# Designing a nanobody against UPF0201 protein GKC02_04435

The target is the archaeal UPF0201 protein GKC02_04435.

Target sequence: MPQVTVRVSCFPTEDPEKVKQAILNIFPGSAFEKGETGYFAKTTSLERFKEVLRDLRILDTARTRLLKGREGNRTAFALNKQVAYVGKVSFVEERLALGSIDVVIDDVELGAVIDDIAPKTVDGEIP

Starting nanobody, numbered sequentially along the chain: EVQLVESGGGLVQPGGSLRLSCAASGFTLSNYIMAWFRQAPGKEREFVAESESPSNIIYGASVVGRFTMSRDDSKNTVYLQMNSLRAEDTAVYYCAARSKYSVSFRFKYWGQGTLVTVSS

Computed backbone of the complex, before any changes:
């Protein structure tokens, strides 16, 4: 099973429940732990994340980001906190003032996990 | 210049322990996510652990419960305590670093590696 770890900052000006909800919208069932400046959460389920990527029709973008962050059997990427709060996914490529939702996925068969999350498409369709 | 230097590798019997160190220079450790990776001959590089801060550490599934990563920002050094070692832990272990503030999520800086051999 893939191991998914999520890190998110929670600044004093932010509502902690909204920050947690942003993560739960994409990674439901995550177990939270309080960190020094925010939270980290763990889950083994990617099902909602995969659904959102398909609904938004961004599989090519997601695949590019997952491959770009790959180091062996681990990949990492970041998601926009406000976008996740409304149940959508936007990958972060620039540093944001309030930080991001930072995701690490590791699995002994990471290549297969990436293909399951974001398969290659033909004309915007999964073949 | 940024440098990472691993040490503490060696030969150990199954069930034994080793402690690896990674001395960092050329940057302030607290601004970096530090990691350990390992690679056995003919195999893909394997994630072992990463630390954003002393209290925020992720472990790879194959080592969770047996390995403990720590960092001492005042000494610019990270550690990997490896317990209950198995033959499958035989590999070259690498220390790696990336800036917390970089838009890249791949590790930019790598040490030369230190060999750990677990053999009876």
């Amino acid at each position: 099973m893939p191991q998914v770890t999520v890190r998110v900052s929670c600044f004093p000006t932010e509502d902690p429940e909204k920050v947690k909800q942003a993560i739960l919208n994409i990674f439901p069932g995550s177990a939270f732990e309080k960190g020094e400046t925010g939270y980290f959460a763990k889950t083994t389920s990617l099902e909602r994340f995969k659904e959102v990527l398909r609904d938004l029709r961004i599989l090519d973008t997601a695949r590019t980001r997952l491959l770009k962050g790959r180091e062996g059997n681990r990949t990492a990427f970041a998601l926009n906190k406000q976008v996740a709060y409304v149940g959508k996914v936007s990958f972060v490529e620039e540093r944001l003032a309030l930080g991001s939702i930072d995701v690490v996925i590791d699995d002994v068969e990471l290549g297969a996990v990436i293909d399951d999350i974001a398969p290659k498409t033909v004309d915007g369709e999964i073949p | 210049e940024v440098q990472l230097v691993e040490s503490g590798g060696g030969l150990v019997q199954p069930g034994g322990s080793l402690r690896l160190s990674c001395a960092a220079s050329g940057f302030t450790l607290s601004n970096y996510i530090m990691a350990w990776f390992r690679q056995a001959p003919g195999k893909e590089r394997e994630f072992v652990a990463e630390s954003e801060s002393p209290s925020n550490i992720i472990y790879g599934a194959s080592v969770v419960g047996r390995f403990t990563m720590s960092r001492d920002d005042s000494k610019n050094t990270v550690y990997l305590q490896m317990n209950s070692l198995r033959a499958e832990d035989t590999a070259v272990y690498y220390c790696a670093a990336r800036s917390k503030y970089s838009v890249s999520f791949r590790f930019k800086y790598w040490g030369q590696g230190t060999l750990v051999t677990v053999s009876s």

All structures and binding outcomes here are computed predictions, not laboratory measurements.

## 1. What do Val103 to Leu and Phe105 to Lys do in the binder's CDR3?

Predicted binding is stronger, and the variant becomes the parent sequence, the basis for the next round. Leu103, like valine, rests against the target's Glu93 and Glu94. Phe105 lay across the target's Ala76, Phe77 and Ala78; Lys105 keeps only Ala76 of these but adds a backbone hydrogen bond to Arg74. The binder's framework also gains contacts through Glu46 and Ala61. A shift in seating may explain the gain, but neither replacement can be credited alone.

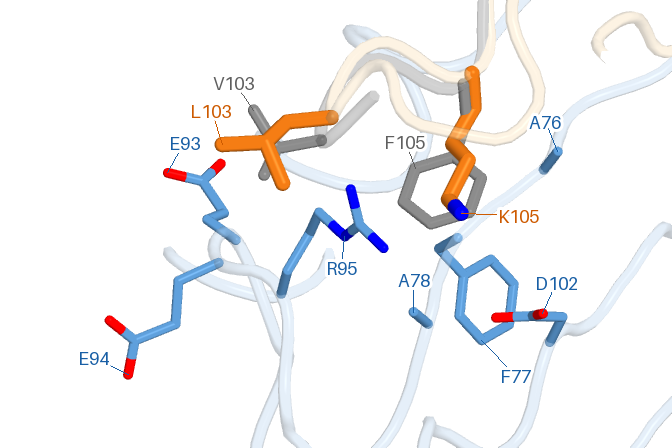
Phe105 to Lys and Val103 to Leu near the target's Ala76 to Ala78 and Glu93 to Arg95, with old side chains gray, new ones orange and target residues blue. In every panel, a dashed line is a polar contact in that particular model; only those that persist from model to model count as bonds in the text.

## 2. How does Glu52 to Leu fare in CDR2?

It is predicted to boost binding and is carried forward. Glu52 formed a salt bridge with Arg7, on a target strand, whereas leucine lies against that arginine. The binder's Tyr59 also gains a backbone hydrogen bond to the target's Gln3. Since the binder's Glu50 already pairs with Arg7, a second acid may add little in this setting.

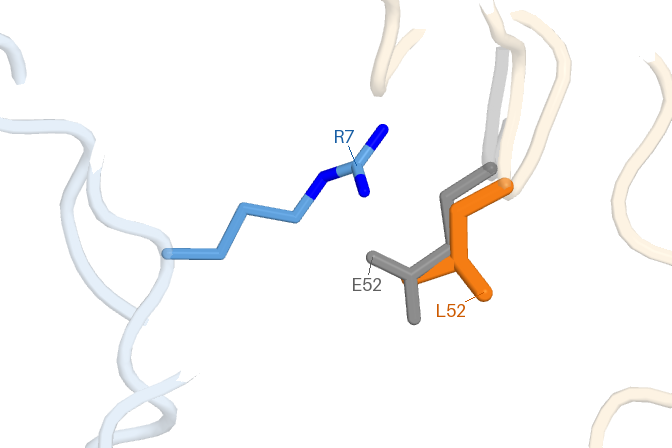
Glu52 to Leu beside the target's Arg7.

## 3. What comes of Glu50 to Trp, Lys105 to Tyr and Arg106 to Gln?

The variant ranks far worse and is dropped. No reliable complex is predicted, so only the old contacts offer clues. In CDR2, Glu50 formed salt bridges with the target's Arg7 and Arg74. In CDR3, Arg106 paired with the target's Glu71, and Lys105 bonded to Arg74 through the backbone. Losing the charge pairs is a plausible cause, though the replacements cannot be separated.

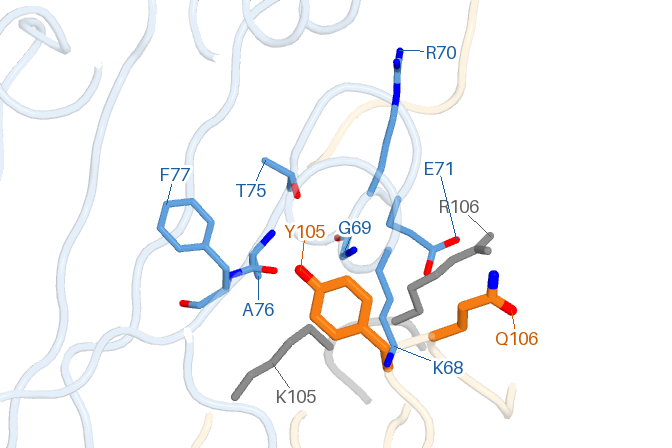
Lys105 to Tyr and Arg106 to Gln, laid onto the parent's pose, near the target's Lys68 to Glu71 and Thr75 to Phe77.

## 4. Where do Pro54 to Gly and Ser55 to Arg lead?

Predicted affinity is lower, so the parent sequence stays. Neither proline nor glycine at this CDR2 position makes a lasting target contact. Ser55 hydrogen-bonded to Glu36 in a target loop, while arginine only grazes Glu36 and Phe40. The binder's Tyr59 also loses its bond to Gln3. Here the long side chain appears to give up a bond without finding a new partner.

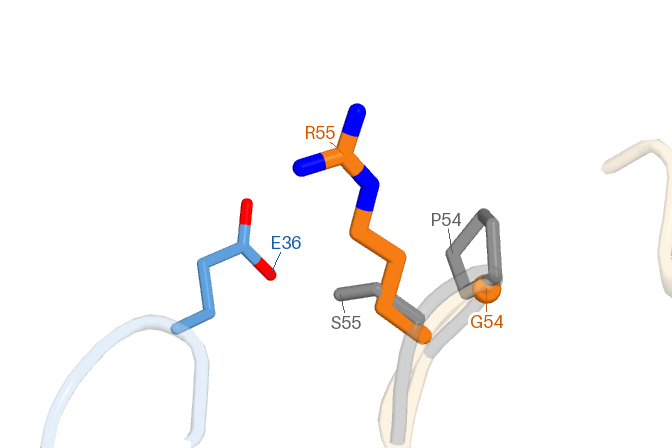
Ser55 to Arg and Pro54 to Gly near the target's Glu36.

## 5. What happens with Leu103 to Val and Lys105 to Phe?

Restoring these starting CDR3 residues is computed to be strongly unfavorable, and Leu103 and Lys105 stay. Phenylalanine covers more of the target, touching Ala76, Phe77, Ala78 and Asp102, but the backbone bond to Arg74 disappears. The binder's Glu44, Asn56 and Tyr59 lose contacts too. As in round 1, broader local packing seems to matter less than how the whole binder sits.

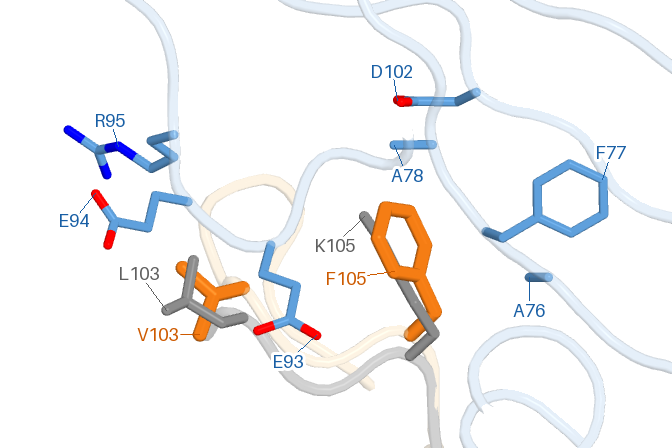
Lys105 to Phe and Leu103 to Val near the target's Ala76 to Ala78, Glu93 to Arg95 and Asp102.

## 6. How does the binder respond to Ser55 to Ile, Asn56 to Trp and Arg106 to Glu?

Predicted binding is much weaker, with no trustworthy placement on the target, and the variant is discarded. Ser55 and Asn56 supplied hydrogen bonds to the target's Glu36 and Arg7, which the greasier replacements are ill suited to keep. Glu106 would also put a negative charge where arginine paired with the target's Glu71. Any of these could contribute.

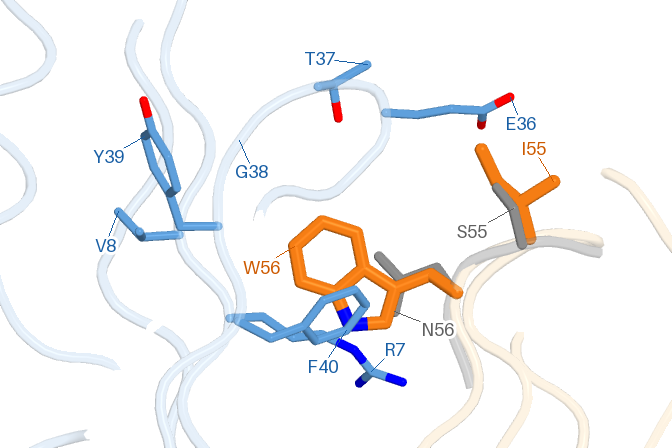
Asn56 to Trp and Ser55 to Ile, laid onto the parent's pose, near the target's Arg7, Val8 and Glu36 to Phe40.

## 7. What is the effect of Leu52 to Pro and Leu103 to Phe?

The pair ranks worse and is not kept. Both new residues retain the old partners, the target's Arg7 for Pro52 and Glu93 and Glu94 for Phe103. However, Arg7 loses its salt bridge with the binder's Glu50, its hydrogen bond with Asn56 and its contact with Ile58. Proline may distort CDR2, though a role for Phe103 cannot be excluded.

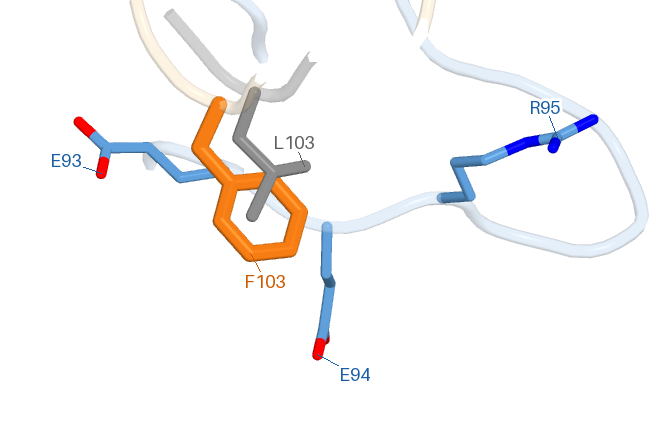
Leu103 to Phe beside the target's Glu93, Glu94 and Arg95.

## 8. What does Pro54 to Gly do alone?

Predicted affinity is about the same, and the parent sequence keeps its proline. Neither residue engages the target consistently. This suggests that the loss in round 4 came mainly from Ser55 to Arg.

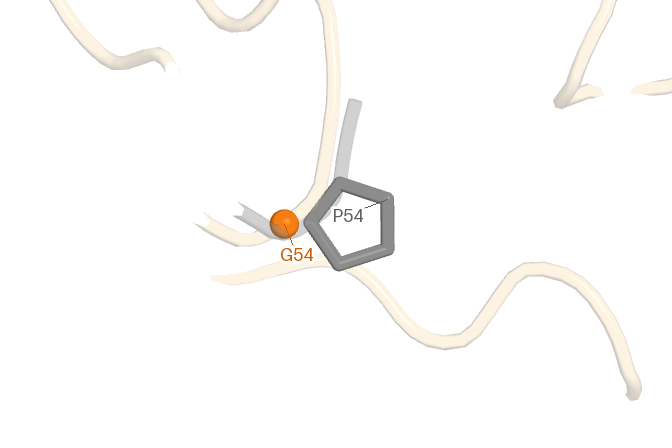
Pro54 to Gly, with no target residue close enough to draw.

## 9. How do Ser55 to Ala, Ile58 to Val and Arg98 to Lys turn out?

Together they are predicted to diminish binding sharply, so none is retained. Alanine lacks the hydroxyl that bonded to the target's Glu36. Ile58 in CDR2 spanned the target's Thr5, Arg7, Phe40 and Val104, while the shorter valine reaches only Thr5. In CDR3, Lys98 avoids Arg98's close approach to the like-charged Arg74 of the target. Any relief from that seems outweighed by the losses, which include backbone bonds at the binder's Tyr59 and Lys105.

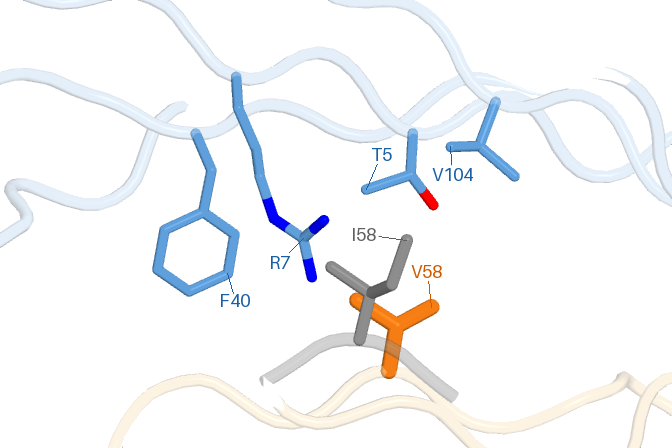
Ile58 to Val among the target's Thr5, Arg7, Phe40 and Val104.

## 10. What follows from Arg106 to Lys?

The replacement is computed to be unfavorable, and arginine stays. Lysine still touches the target's helical Lys68 and Gly69 and bonds to the backbone of Arg70, but the salt bridge with Glu71 is gone. Positive charge alone seems insufficient: arginine's longer reach and broad guanidinium group probably let it serve both polar partners at once.

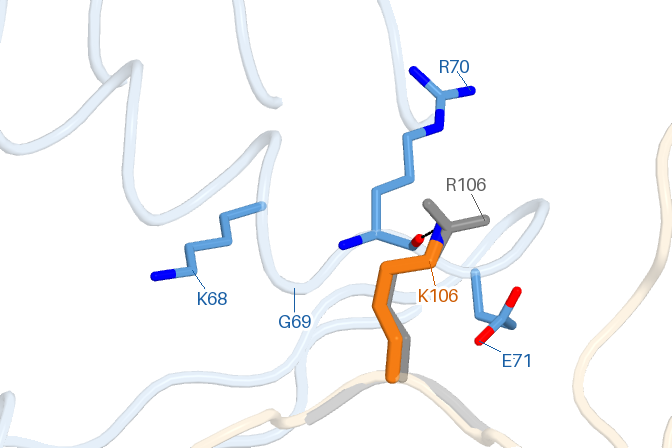
Arg106 to Lys beside the target's Lys68, Gly69, Arg70 and Glu71.

## 11. What about Leu52 to Glu, Pro54 to Gly and Ser55 to Arg?

Predicted affinity is higher, and this becomes the parent sequence. In place of serine's bond to the target's Glu36, Arg55 lies along Arg7, hydrogen-bonds to Ser9 and forms a salt bridge with Asp102. The binder's Glu50 and Asn56 gain backbone hydrogen bonds with Arg7, and Asn56 also bonds to the target's Glu33. Glu52 only brushes Arg7, and Gly54 only brushes Glu36 and Thr37.

This variant differs from that of round 4 only at position 52. Glutamate there thus appears to let CDR2 settle so that Arg55 finds partners, although leucine was preferred alongside Pro54 and Ser55.

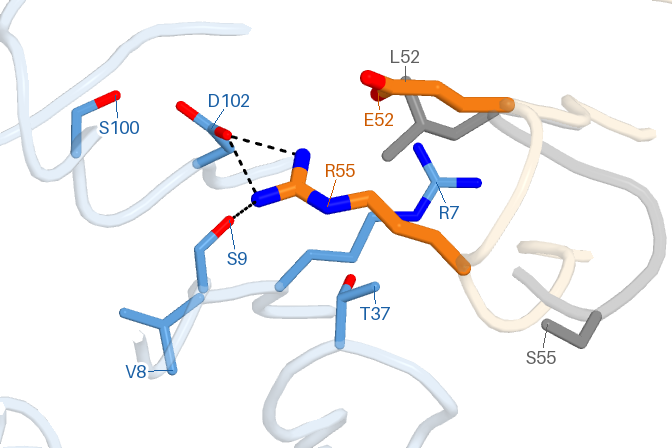
Ser55 to Arg and Leu52 to Glu, with the old binder laid onto the new pose, near the target's Arg7, Ser9 and Asp102.

## 12. How does Gly54 to Leu play out?

It ranks far worse, and glycine is kept. Leucine itself hardly touches the target's Glu36, but the binder's Arg55 loses its contact with Arg7 and its salt bridge to Asp102, and Glu50 loses its backbone bond to Arg7. Glycine made no real difference in round 8, yet its flexibility or small size now seems necessary for the loop's shape.

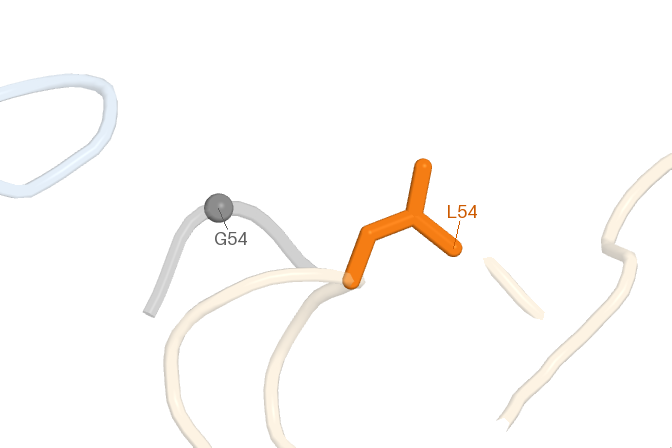
Gly54 to Leu, with the old binder laid onto the new pose and no target residue close enough to draw.

## 13. What results from Ile57 to Leu, Arg106 to Trp and Phe107 to Tyr?

Predicted binding is far weaker, no dependable pose emerges, and the parent sequence stands. Ile57 in CDR2 had little contact with the target, while Phe107 in CDR3 leaned on Arg74 and made a backbone bond to Glu71. Tryptophan cannot reproduce Arg106's salt bridge with Glu71. Round 10 makes that a likely contributor, but the other replacements may matter too.

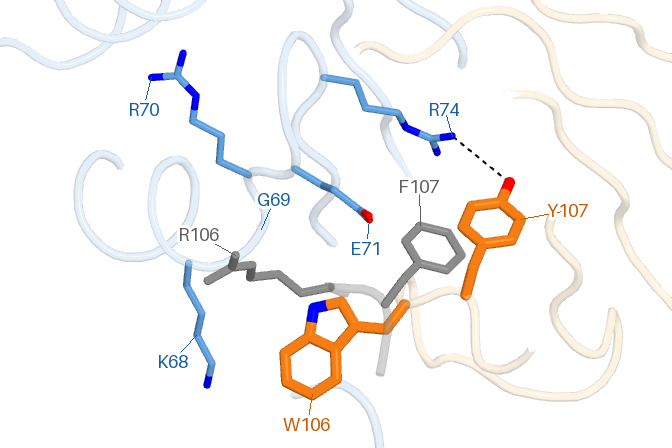
Arg106 to Trp and Phe107 to Tyr near the target's Lys68 to Glu71 and Arg74.

## 14. Where do Ile58 to Trp and Ser102 to Gln leave the design?

Predicted affinity is much lower, and both are set aside. The binder's position 102, in CDR3, has no stable target contact either way. Trp58 still touches the target's Thr5 and Arg7 but trades Val104 for Phe40. The binder's Arg55 loses its hold on Arg7 and Asp102, and Lys105 pairs with Asp102 instead. The bulky ring probably displaces CDR2, although it is not tested alone.

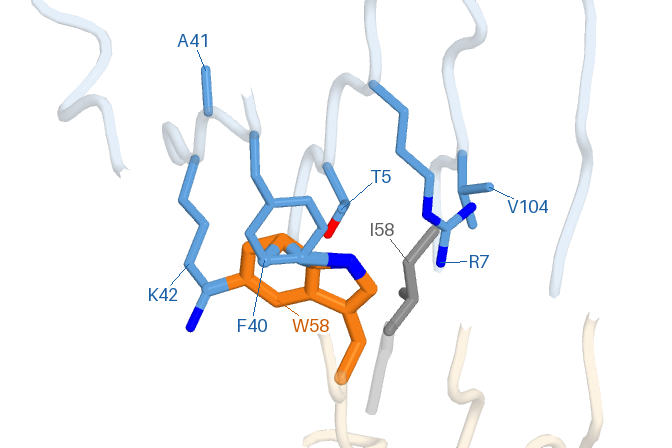
Ile58 to Trp near the target's Thr5, Arg7, Phe40, Lys42 and Val104.

## 15. What changes with Gly54 to Gln, Arg55 to Asp and Tyr101 to Asn?

The combination is predicted to diminish binding greatly and is not adopted. Asp55 gives up arginine's contacts with the target's Arg7, Ser9 and Asp102 and sits near the like-charged Glu36. Gln54 finds no partner, and the backbone bonds from the binder's Glu50 and Asn56 to Arg7 vanish. In CDR3, Asn101 hydrogen-bonds to the target's Arg95, which tyrosine only grazed, but this apparently cannot offset the disruption of CDR2.

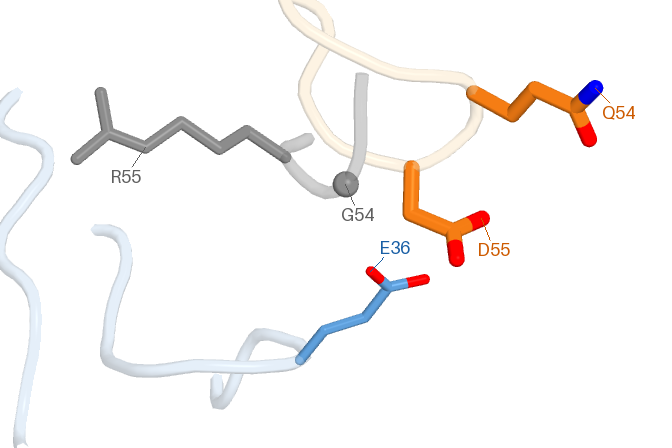
Arg55 to Asp and Gly54 to Gln, with the old binder laid onto the new pose, near the target's Glu36.

## What does this target want from a binder?

The best design comes from round 11. It ranks far better than the start, has a confidently predicted interface, and carries Pro54 to Gly, Ser55 to Arg, Val103 to Leu and Phe105 to Lys.

Final sequence: EVQLVESGGGLVQPGGSLRLSCAASGFTLSNYIMAWFRQAPGKEREFVAESESGRNIIYGASVVGRFTMSRDDSKNTVYLQMNSLRAEDTAVYYCAARSKYSLSKRFKYWGQGTLVTVSS

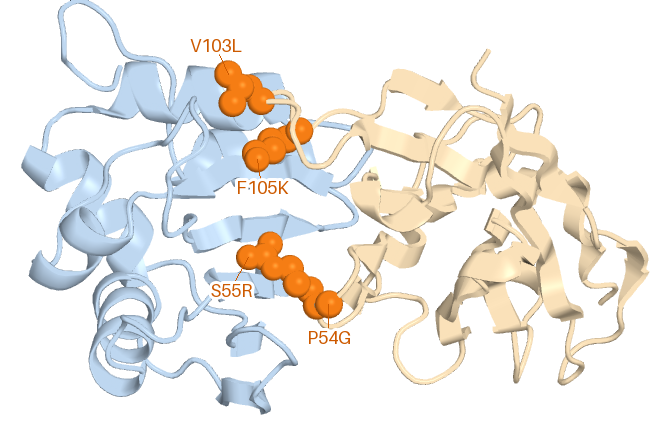
The final complex, with the target pale blue, the binder pale orange and side chains that differ from the start as orange spheres.

The predictions favor a binder that surrounds the target's Arg7 and Arg74 and reaches its acidic residues with arginines. In CDR2, that means an acid at position 50 to pair with both target arginines, Asn56 for hydrogen bonding, and a medium-sized hydrophobic residue, Ile58, over the target's Thr5, Arg7 and Val104. Arg55 reaches the target's Ser9 and Asp102, but is favored only in the company of Glu52 and Gly54.

In CDR3, they favor Leu103 together with Lys105, and above all arginine at 106, facing the target's Glu71. The framework's Phe37, Glu44 to Phe47 and Trp110, never varied here, hold the target's stretch from Arg70 to Arg74.

The predictions argue against replacing Arg106, even with lysine, and against a larger residue at 54 once Arg55 is in place. Less certainly, since these come only in combinations, they disfavor shrinking or enlarging Ile58, removing the acid at 50, placing an acid at 55 and putting aromatic rings at 105.